# Comparing minibinder edits against a Hymenobacter DUF4142 domain-containing protein

Target sequence: MKHFLLLLTAGLFTASAAFAQQTPPASRPRTTTTSKTTTTSKTTASVERDLRDFSDWVNAKLDQAEVSVRREMPRITAEYDRQSKRLDQAVDSLSVEGKREYATQKKRYANWSARQDSLNKAARRPETVQQSQRRLLGEDVVISRARATELPDLYFRLVETMRTERKNWTQTDWSAASAVLTNLNARYEQLRDQLPLEERLRIRSLQGEFRTLEKARDVKDVMNE

Starting binder sequence: PPLTEAEKQQIFESVREVVKIVRRFLPDLSREQVKDIIQVFADQYGDNPGLYDYLLARLPLIM

The two are predicted to dock like this:
Amino acid sequence: MKHFLLLLTAGLFTASAAFAQQTPPASRPRTTTTSKTTTTSKTTASVERDLRDFSDWVNAKLDQAEVSVRREMPRITAEYDRQSKRLDQAVDSLSVEGKREYATQKKRYANWSARQDSLNKAARRPETVQQSQRRLLGEDVVISRARATELPDLYFRLVETMRTERKNWTQTDWSAASAVLTNLNARYEQLRDQLPLEERLRIRSLQGEFRTLEKARDVKDVMNE
Amino acid sequence: PPLTEAEKQQIFESVREVVKIVRRFLPDLSREQVKDIIQVFADQYGDNPGLYDYLLARLPLIM
């Protein structure tokens, strides 16, 4: 989350400064120089209109919110390919200034697209074990060194996180939580003789709750097929 | 050492309590899922054979 915000702010602010002045005028005089001018002018005007539409489209995409962009990226890529293919086929009909504008807009889109891909890949990086523990237990802890007095609370924190977040958990999230439970169980076996019956029963209740809700997610996943 | 009857009663009450909590999240909690919960408790007391059967005999009170 925080890395996304920093990258987006820097990228959007830099890119935005370049875009404000790219609206070409809509009007073009119809000259009466030759009869071929009419046919060529219609073809040239069509290509210049396509370039103007492309430029406006690129500007609009660069201004879109990140959440919207991620969902729409396959559609955005398809539209870019469609418009750029059409302009590539007609690039010889563009003026020198039109060719430069087209090249500029392709470069702006390419840089923007690469930045979006980089942000998406960063968002999908696997968590380290320590990051998972911090998220699931609410603190940095070395489970292998947890004291007997701390252990029931660590189990409770894991289960509370599951209770509140399980509807949004992916299979990766369940795997991470199961790994934390495995580590807590290993520590529990080392400390069991130091715990009174009441605290052992509290831990067993939390283990039972986790195991039961974990197995129920498998039934839900099958039913959503 | 063998579990006392008071200790078995505490284990039974703990099983009942966790089943009540789990049913809040799984309203259709099945008999097999309750047996899985009983197994988690019984596994801790491997030196007390019969604890699973003790709890299973009380399944109607746990359900």

All structures and effects on binding described here were predicted computationally, not measured.

## 1. Q44E

Q44E versus the starting binder, the initial reference: predicted binding favored the reference. On binder helix 2, Q44 had hydrogen-bonded to target Y188 and R204. The binder shifted, and E44 instead formed a salt bridge with target R166, touched A216 and made a backbone hydrogen bond with K220. These contacts apparently did not make up for the original arrangement.

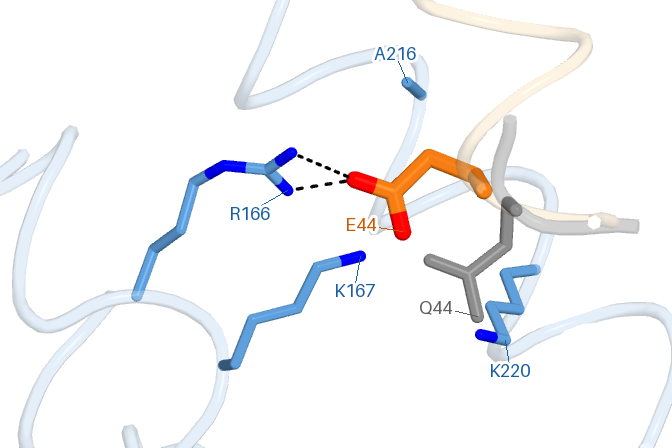
Q44E near target R166, K167, A216 and K220, with the old binder overlaid on the new pose (old side chain gray, new orange, target blue). The close-ups each come from a single predicted structure, whose polar contacts are dashed; the description keeps to bonds found in a majority of the models.

## 2. S14L/I21W/Q33S

Relative to the reference, S14L/I21W/Q33S was predicted to strongly disfavor complex formation. Binder S14 had rested against target L201, while I21 and Q33 only grazed the target. The candidate could not be placed reliably. Added bulk on helix 1 may have crowded the interface, but no edit was tested alone.

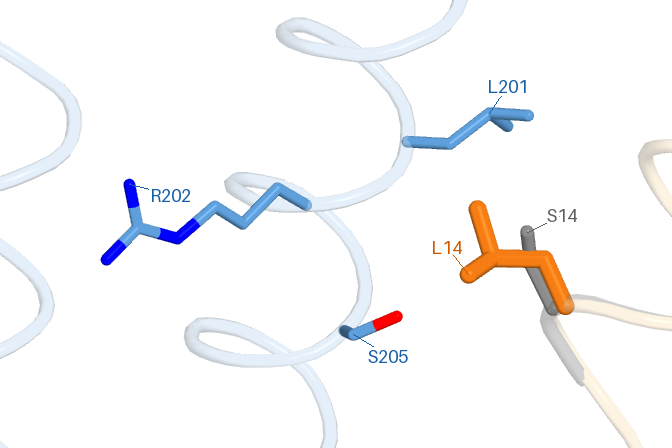
S14L overlaid on the reference pose, near target L201, R202 and S205.

## 3. I21R/F25D/D36E

Tighter binding was computed for I21R/F25D/D36E, which became the reference. In a shifted pose, binder R21 formed a salt bridge with target E209, despite lying against the like-charged R163. Binder D25 exchanged the ring's contacts with target R163 and L213 for salt bridges to R166 and K167. Binder E36 still touched target K215 but lost the salt bridge. The new charge pairs on helix 1 plausibly outweighed that loss, though their separate contributions were unresolved.

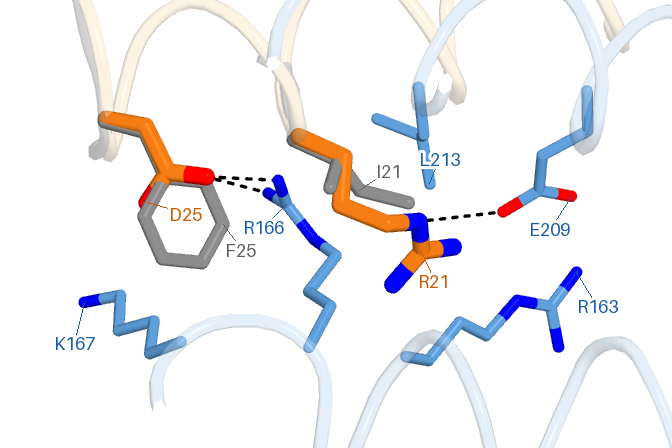
F25D and I21R near target R163, R166, K167, E209 and L213, with the old binder overlaid on the new pose.

## 4. L26P/I37V/Y45F

Predicted binding after L26P/I37V/Y45F was reduced, and the reference stayed. Binder P26 lost a faint contact with target A216, while V37 preserved the contact with target T212. In the loop after helix 2, F45 still lay against target L201 and R204 but lacked the hydroxyl for hydrogen bonding to S205. That loss, or proline's constraint on the backbone, may have been costly in this pose.

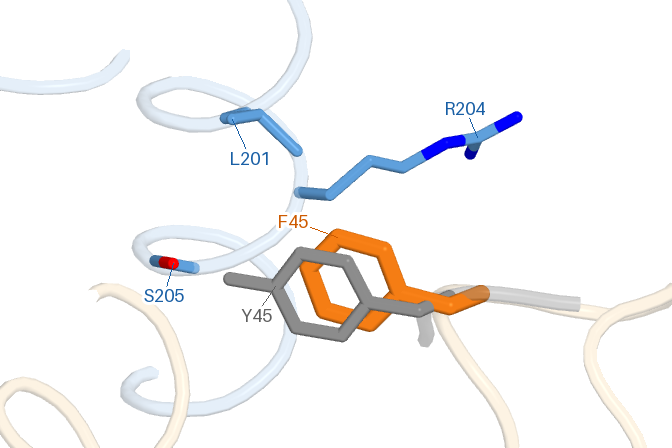
Y45F beside target L201, R204 and S205.

## 5. V22F/I37Q/F41S

V22F/I37Q/F41S versus the reference: a large predicted advantage to the reference. Binder F41 had covered target S205, G208 and E209, with binder I37 against target T212 and V22 lightly touching nearby. No dependable pose emerged. Making helix 2 more polar probably removed useful packing, although the larger F22 could also have interfered.

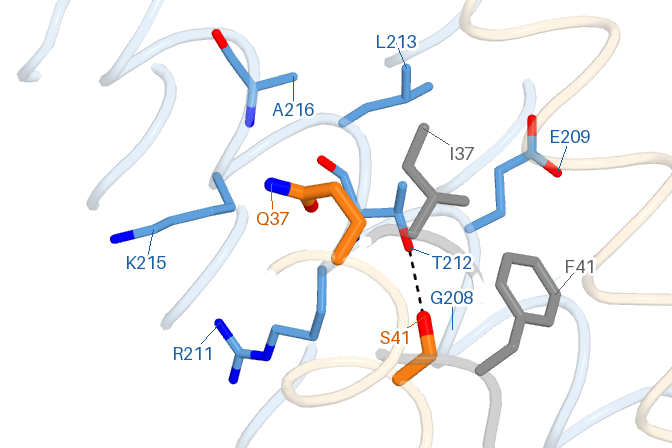
F41S and I37Q with target G208, E209, R211, T212, L213, K215 and A216.

## 6. V18N/R21E/V22T

Relative to the reference, V18N/R21E/V22T seemed to greatly disfavor the modelled complex. Binder V18 had contacted target E209 and T212, and binder R21 had paired with E209. The candidate's placement was uncertain, but reversing the charge at position 21 would be expected to turn that attraction into repulsion. Replacing both valines with polar residues may have added to the cost.

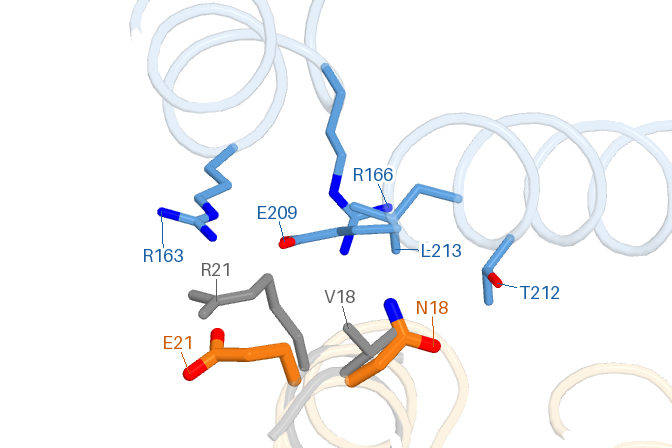
V18N and R21E overlaid on the reference pose, near target R163, R166, E209, T212 and L213.

## 7. S14N/V18Y/D25Y/Y45Q

Much weaker binding was computed for S14N/V18Y/D25Y/Y45Q. The edits replaced binder S14 and Y45, both hydrogen-bonded to target S205, removed the charge of D25 and put a large ring where V18 had met the target helix. With no trustworthy pose, the loss could not be traced to any one change.

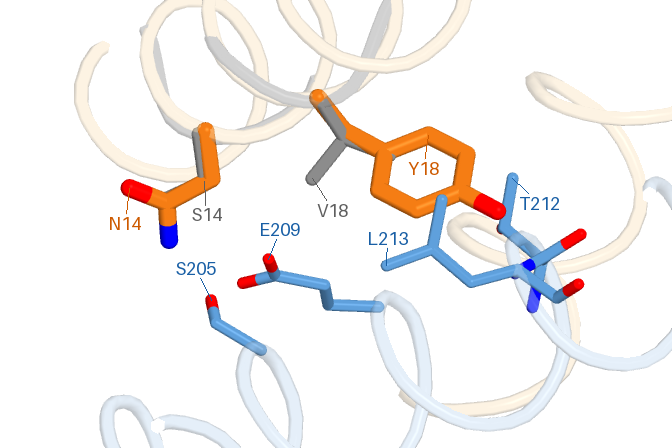
V18Y and S14N overlaid on the reference pose, near target S205, E209, T212 and L213.

## 8. S14F/V18L/D25N/L26F

Predicted binding after S14F/V18L/D25N/L26F fell sharply, and the binder's position was unresolved. Binder F14 could not reproduce serine's hydrogen bond to target S205, nor could neutral N25 form salt bridges with target R166 and K167. As in candidate 7, larger residues at binder positions 14 and 18 may also have prevented a close fit.

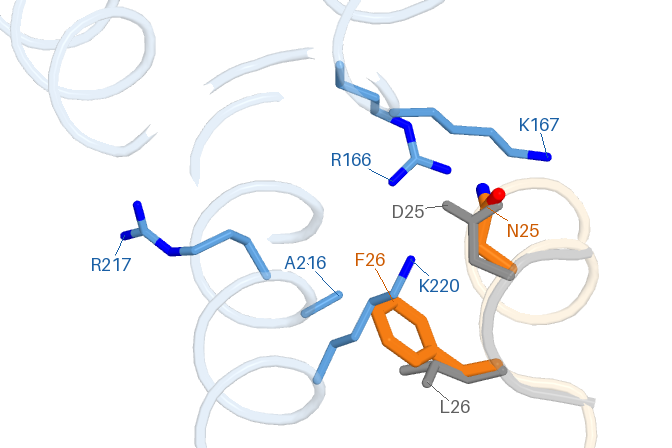
L26F and D25N overlaid on the reference pose, near target R166, K167, A216, R217 and K220.

## 9. D25F

D25F versus the reference: predicted binding heavily favored the reference. Restoring the starting phenylalanine removed the salt bridges to target R166 and K167 and left no reliable pose. This single edit suggested that this particular reference depended on an acidic anchor at the end of helix 1.

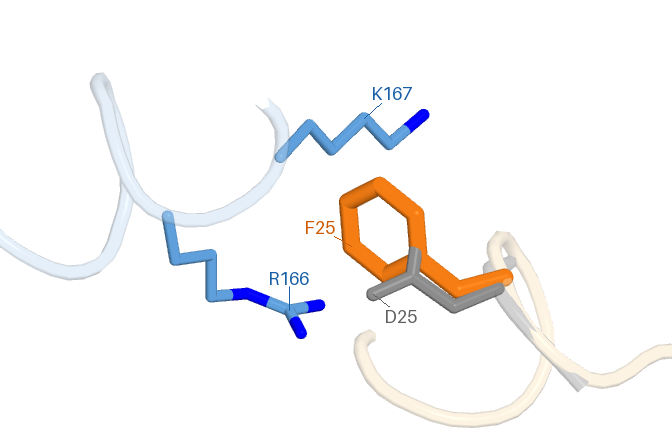
D25F overlaid on the reference pose, near target R166 and K167.

## 10. D25I

Relative to the reference, D25I was predicted to disfavor complex formation. Binder I25 found a hydrophobic contact with target L213, but the pose moved, separating binder E7, E36 and Q44 from target L201, K215 and Q207, respectively. Isoleucine cost less than phenylalanine, yet apparently could not replace the salt bridges here.

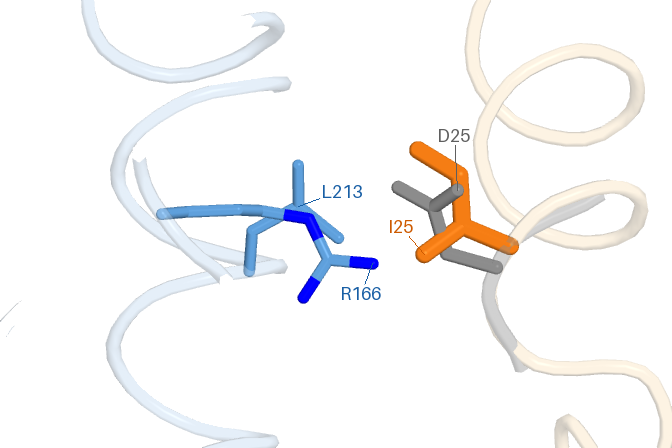
D25I near target R166 and L213, with the old binder overlaid on the new pose.

## 11. Q44E

Much tighter binding was computed for Q44E, and this candidate became the reference. Binder Q44 had lain along target R204, Q207 and G208. After a shift in pose, E44 formed salt bridges with target R192, R200 and R204 and a hydrogen bond with Y188. Binder I11 and S14 also settled against target L201.

A carboxylate suits such an arginine cluster, yet the same edit had landed elsewhere in candidate 1. The edits retained from candidate 3 presumably helped steer it to this site.

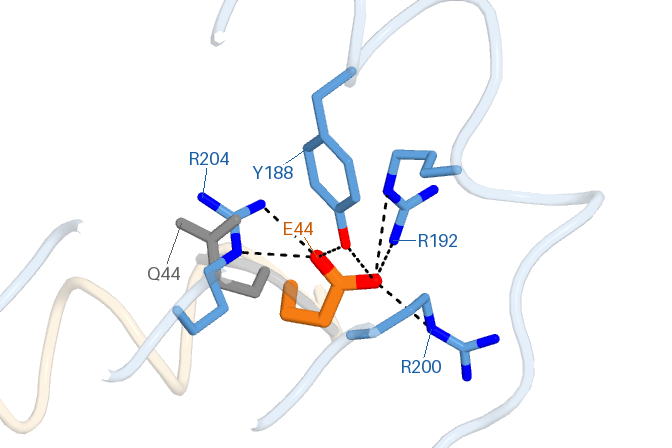
Q44E among target Y188, R192, R200 and R204, with the old binder overlaid on the new pose.

## 12. V18T/D25F/E36D/Y45F

Predicted binding after V18T/D25F/E36D/Y45F improved, and all four edits entered the reference. Binder T18, similar in size to valine, added a hydrogen bond to target S205. Binder F25 gave up a salt bridge with target R166, but removed a negative charge near E209 and lay against R163 and L213. Binder D36 kept the salt bridge to target K215, while F45 extended its contact from target L197 to L201.

No edit could be credited alone. With E44 anchoring the binder, D25 had probably become dispensable.

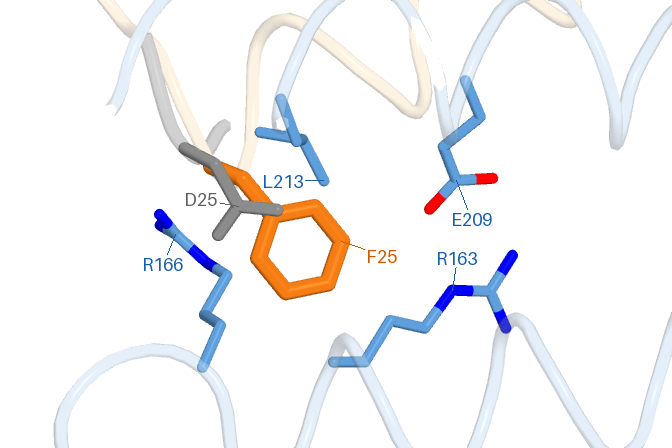
D25F beside target R163, R166, E209 and L213.

## 13. R21H

R21H versus the reference: roughly a tie in predicted binding, so R21 stayed. Arginine had formed a salt bridge with target E209 and a hydrogen bond with S205, but sat near the positive R163. Histidine hydrogen-bonded to both R163 and E209, perhaps balancing less attraction with less repulsion.

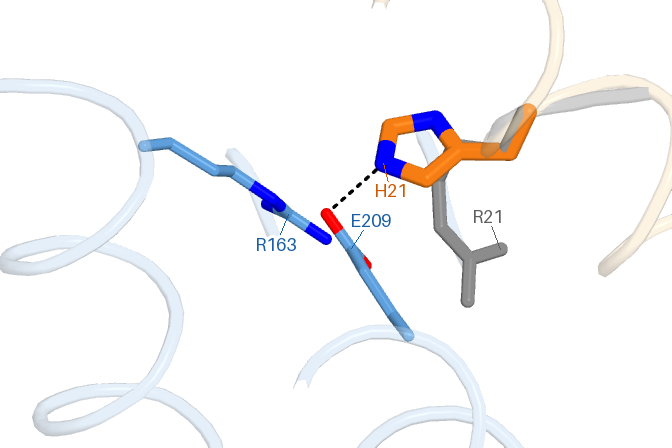
R21H near target R163 and E209, with the old binder overlaid on the new pose.

## 14. R21N/V22R/F45N

Relative to the reference, R21N/V22R/F45N was predicted to strongly disfavor complex formation, and no credible pose remained. The edits removed the charge paired with target E209 and the ring covering L197 and L201. They also put a long, charged side chain where binder V22 had fitted against target E209 and T212. Any of these could have contributed.

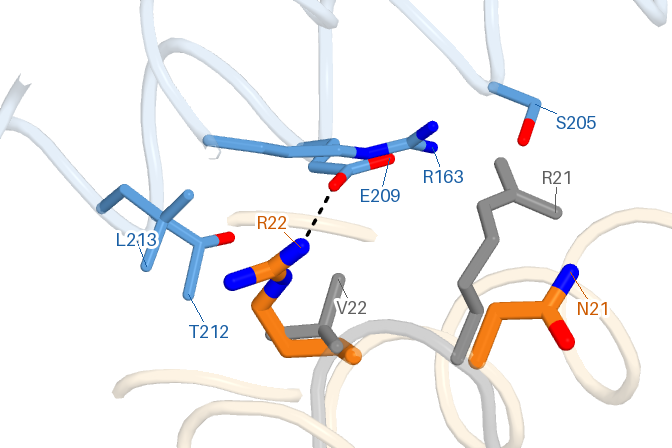
V22R and R21N with target R163, S205, E209, T212 and L213.

## 15. F25D

Essentially unaltered binding was computed for F25D, so F25 stayed. The ring's contacts with target R163 and L213 disappeared, binder D25 sat near the target's like-charged E209, and binder L26 lost touch with target T212. These contacts did not explain the tie, but position 25 evidently mattered less than it had in candidate 9.

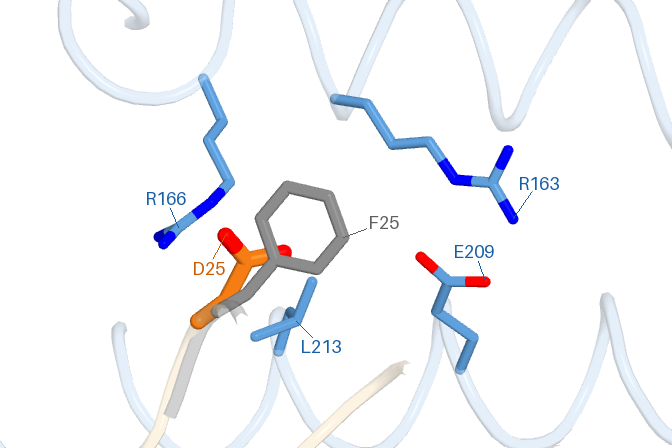
F25D beside target R163, R166, E209 and L213.

## 16. E44Q

Predicted binding after E44Q was greatly reduced, and E44 was retained. The neutral amide lost the salt bridges to target R192, R200 and R204 and the hydrogen bond to Y188, lying instead along R204, Q207 and G208 in a different pose. Because glutamine and glutamate are nearly the same size, charge was the likely cause.

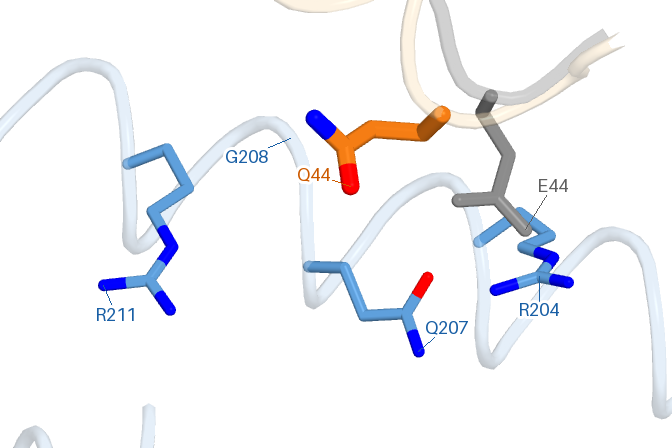
E44Q near target R204, Q207, G208 and R211, with the old binder overlaid on the new pose.

## What the predictions favor

Candidate 12 was the best design overall, with far better predicted binding than the start. Its net edits were V18T/I21R/Q44E/Y45F.

Final binder sequence: PPLTEAEKQQIFESVRETVKRVRRFLPDLSREQVKDIIQVFADEFGDNPGLYDYLLARLPLIM

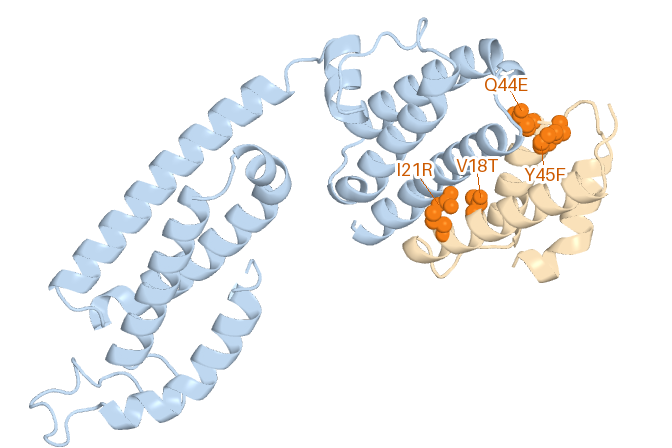
The final complex, with the target pale blue, the binder pale orange and side chains differing from the start as orange spheres.

The predictions most clearly favor glutamate at binder position 44, provided the pose brings it to target Y188, R192, R200 and R204. They also favor arginine or histidine at position 21, facing target E209. The best design had small side chains at 14, 18 and 22 along the target helix, phenylalanines at 41 and 45 around target L201, and an acid at 36 opposite target K215, although these positions were only edited in groups. Position 25 preferred aspartate in candidate 3's background, but accepted aspartate or phenylalanine in the final one.

The predictions argue against neutralizing E44 once it is engaged. With less certainty about each position, they also discourage combinations that add bulk at 14, 18 or 22, put an acid at 21, or replace the rings at 41 and 45 with smaller polar side chains.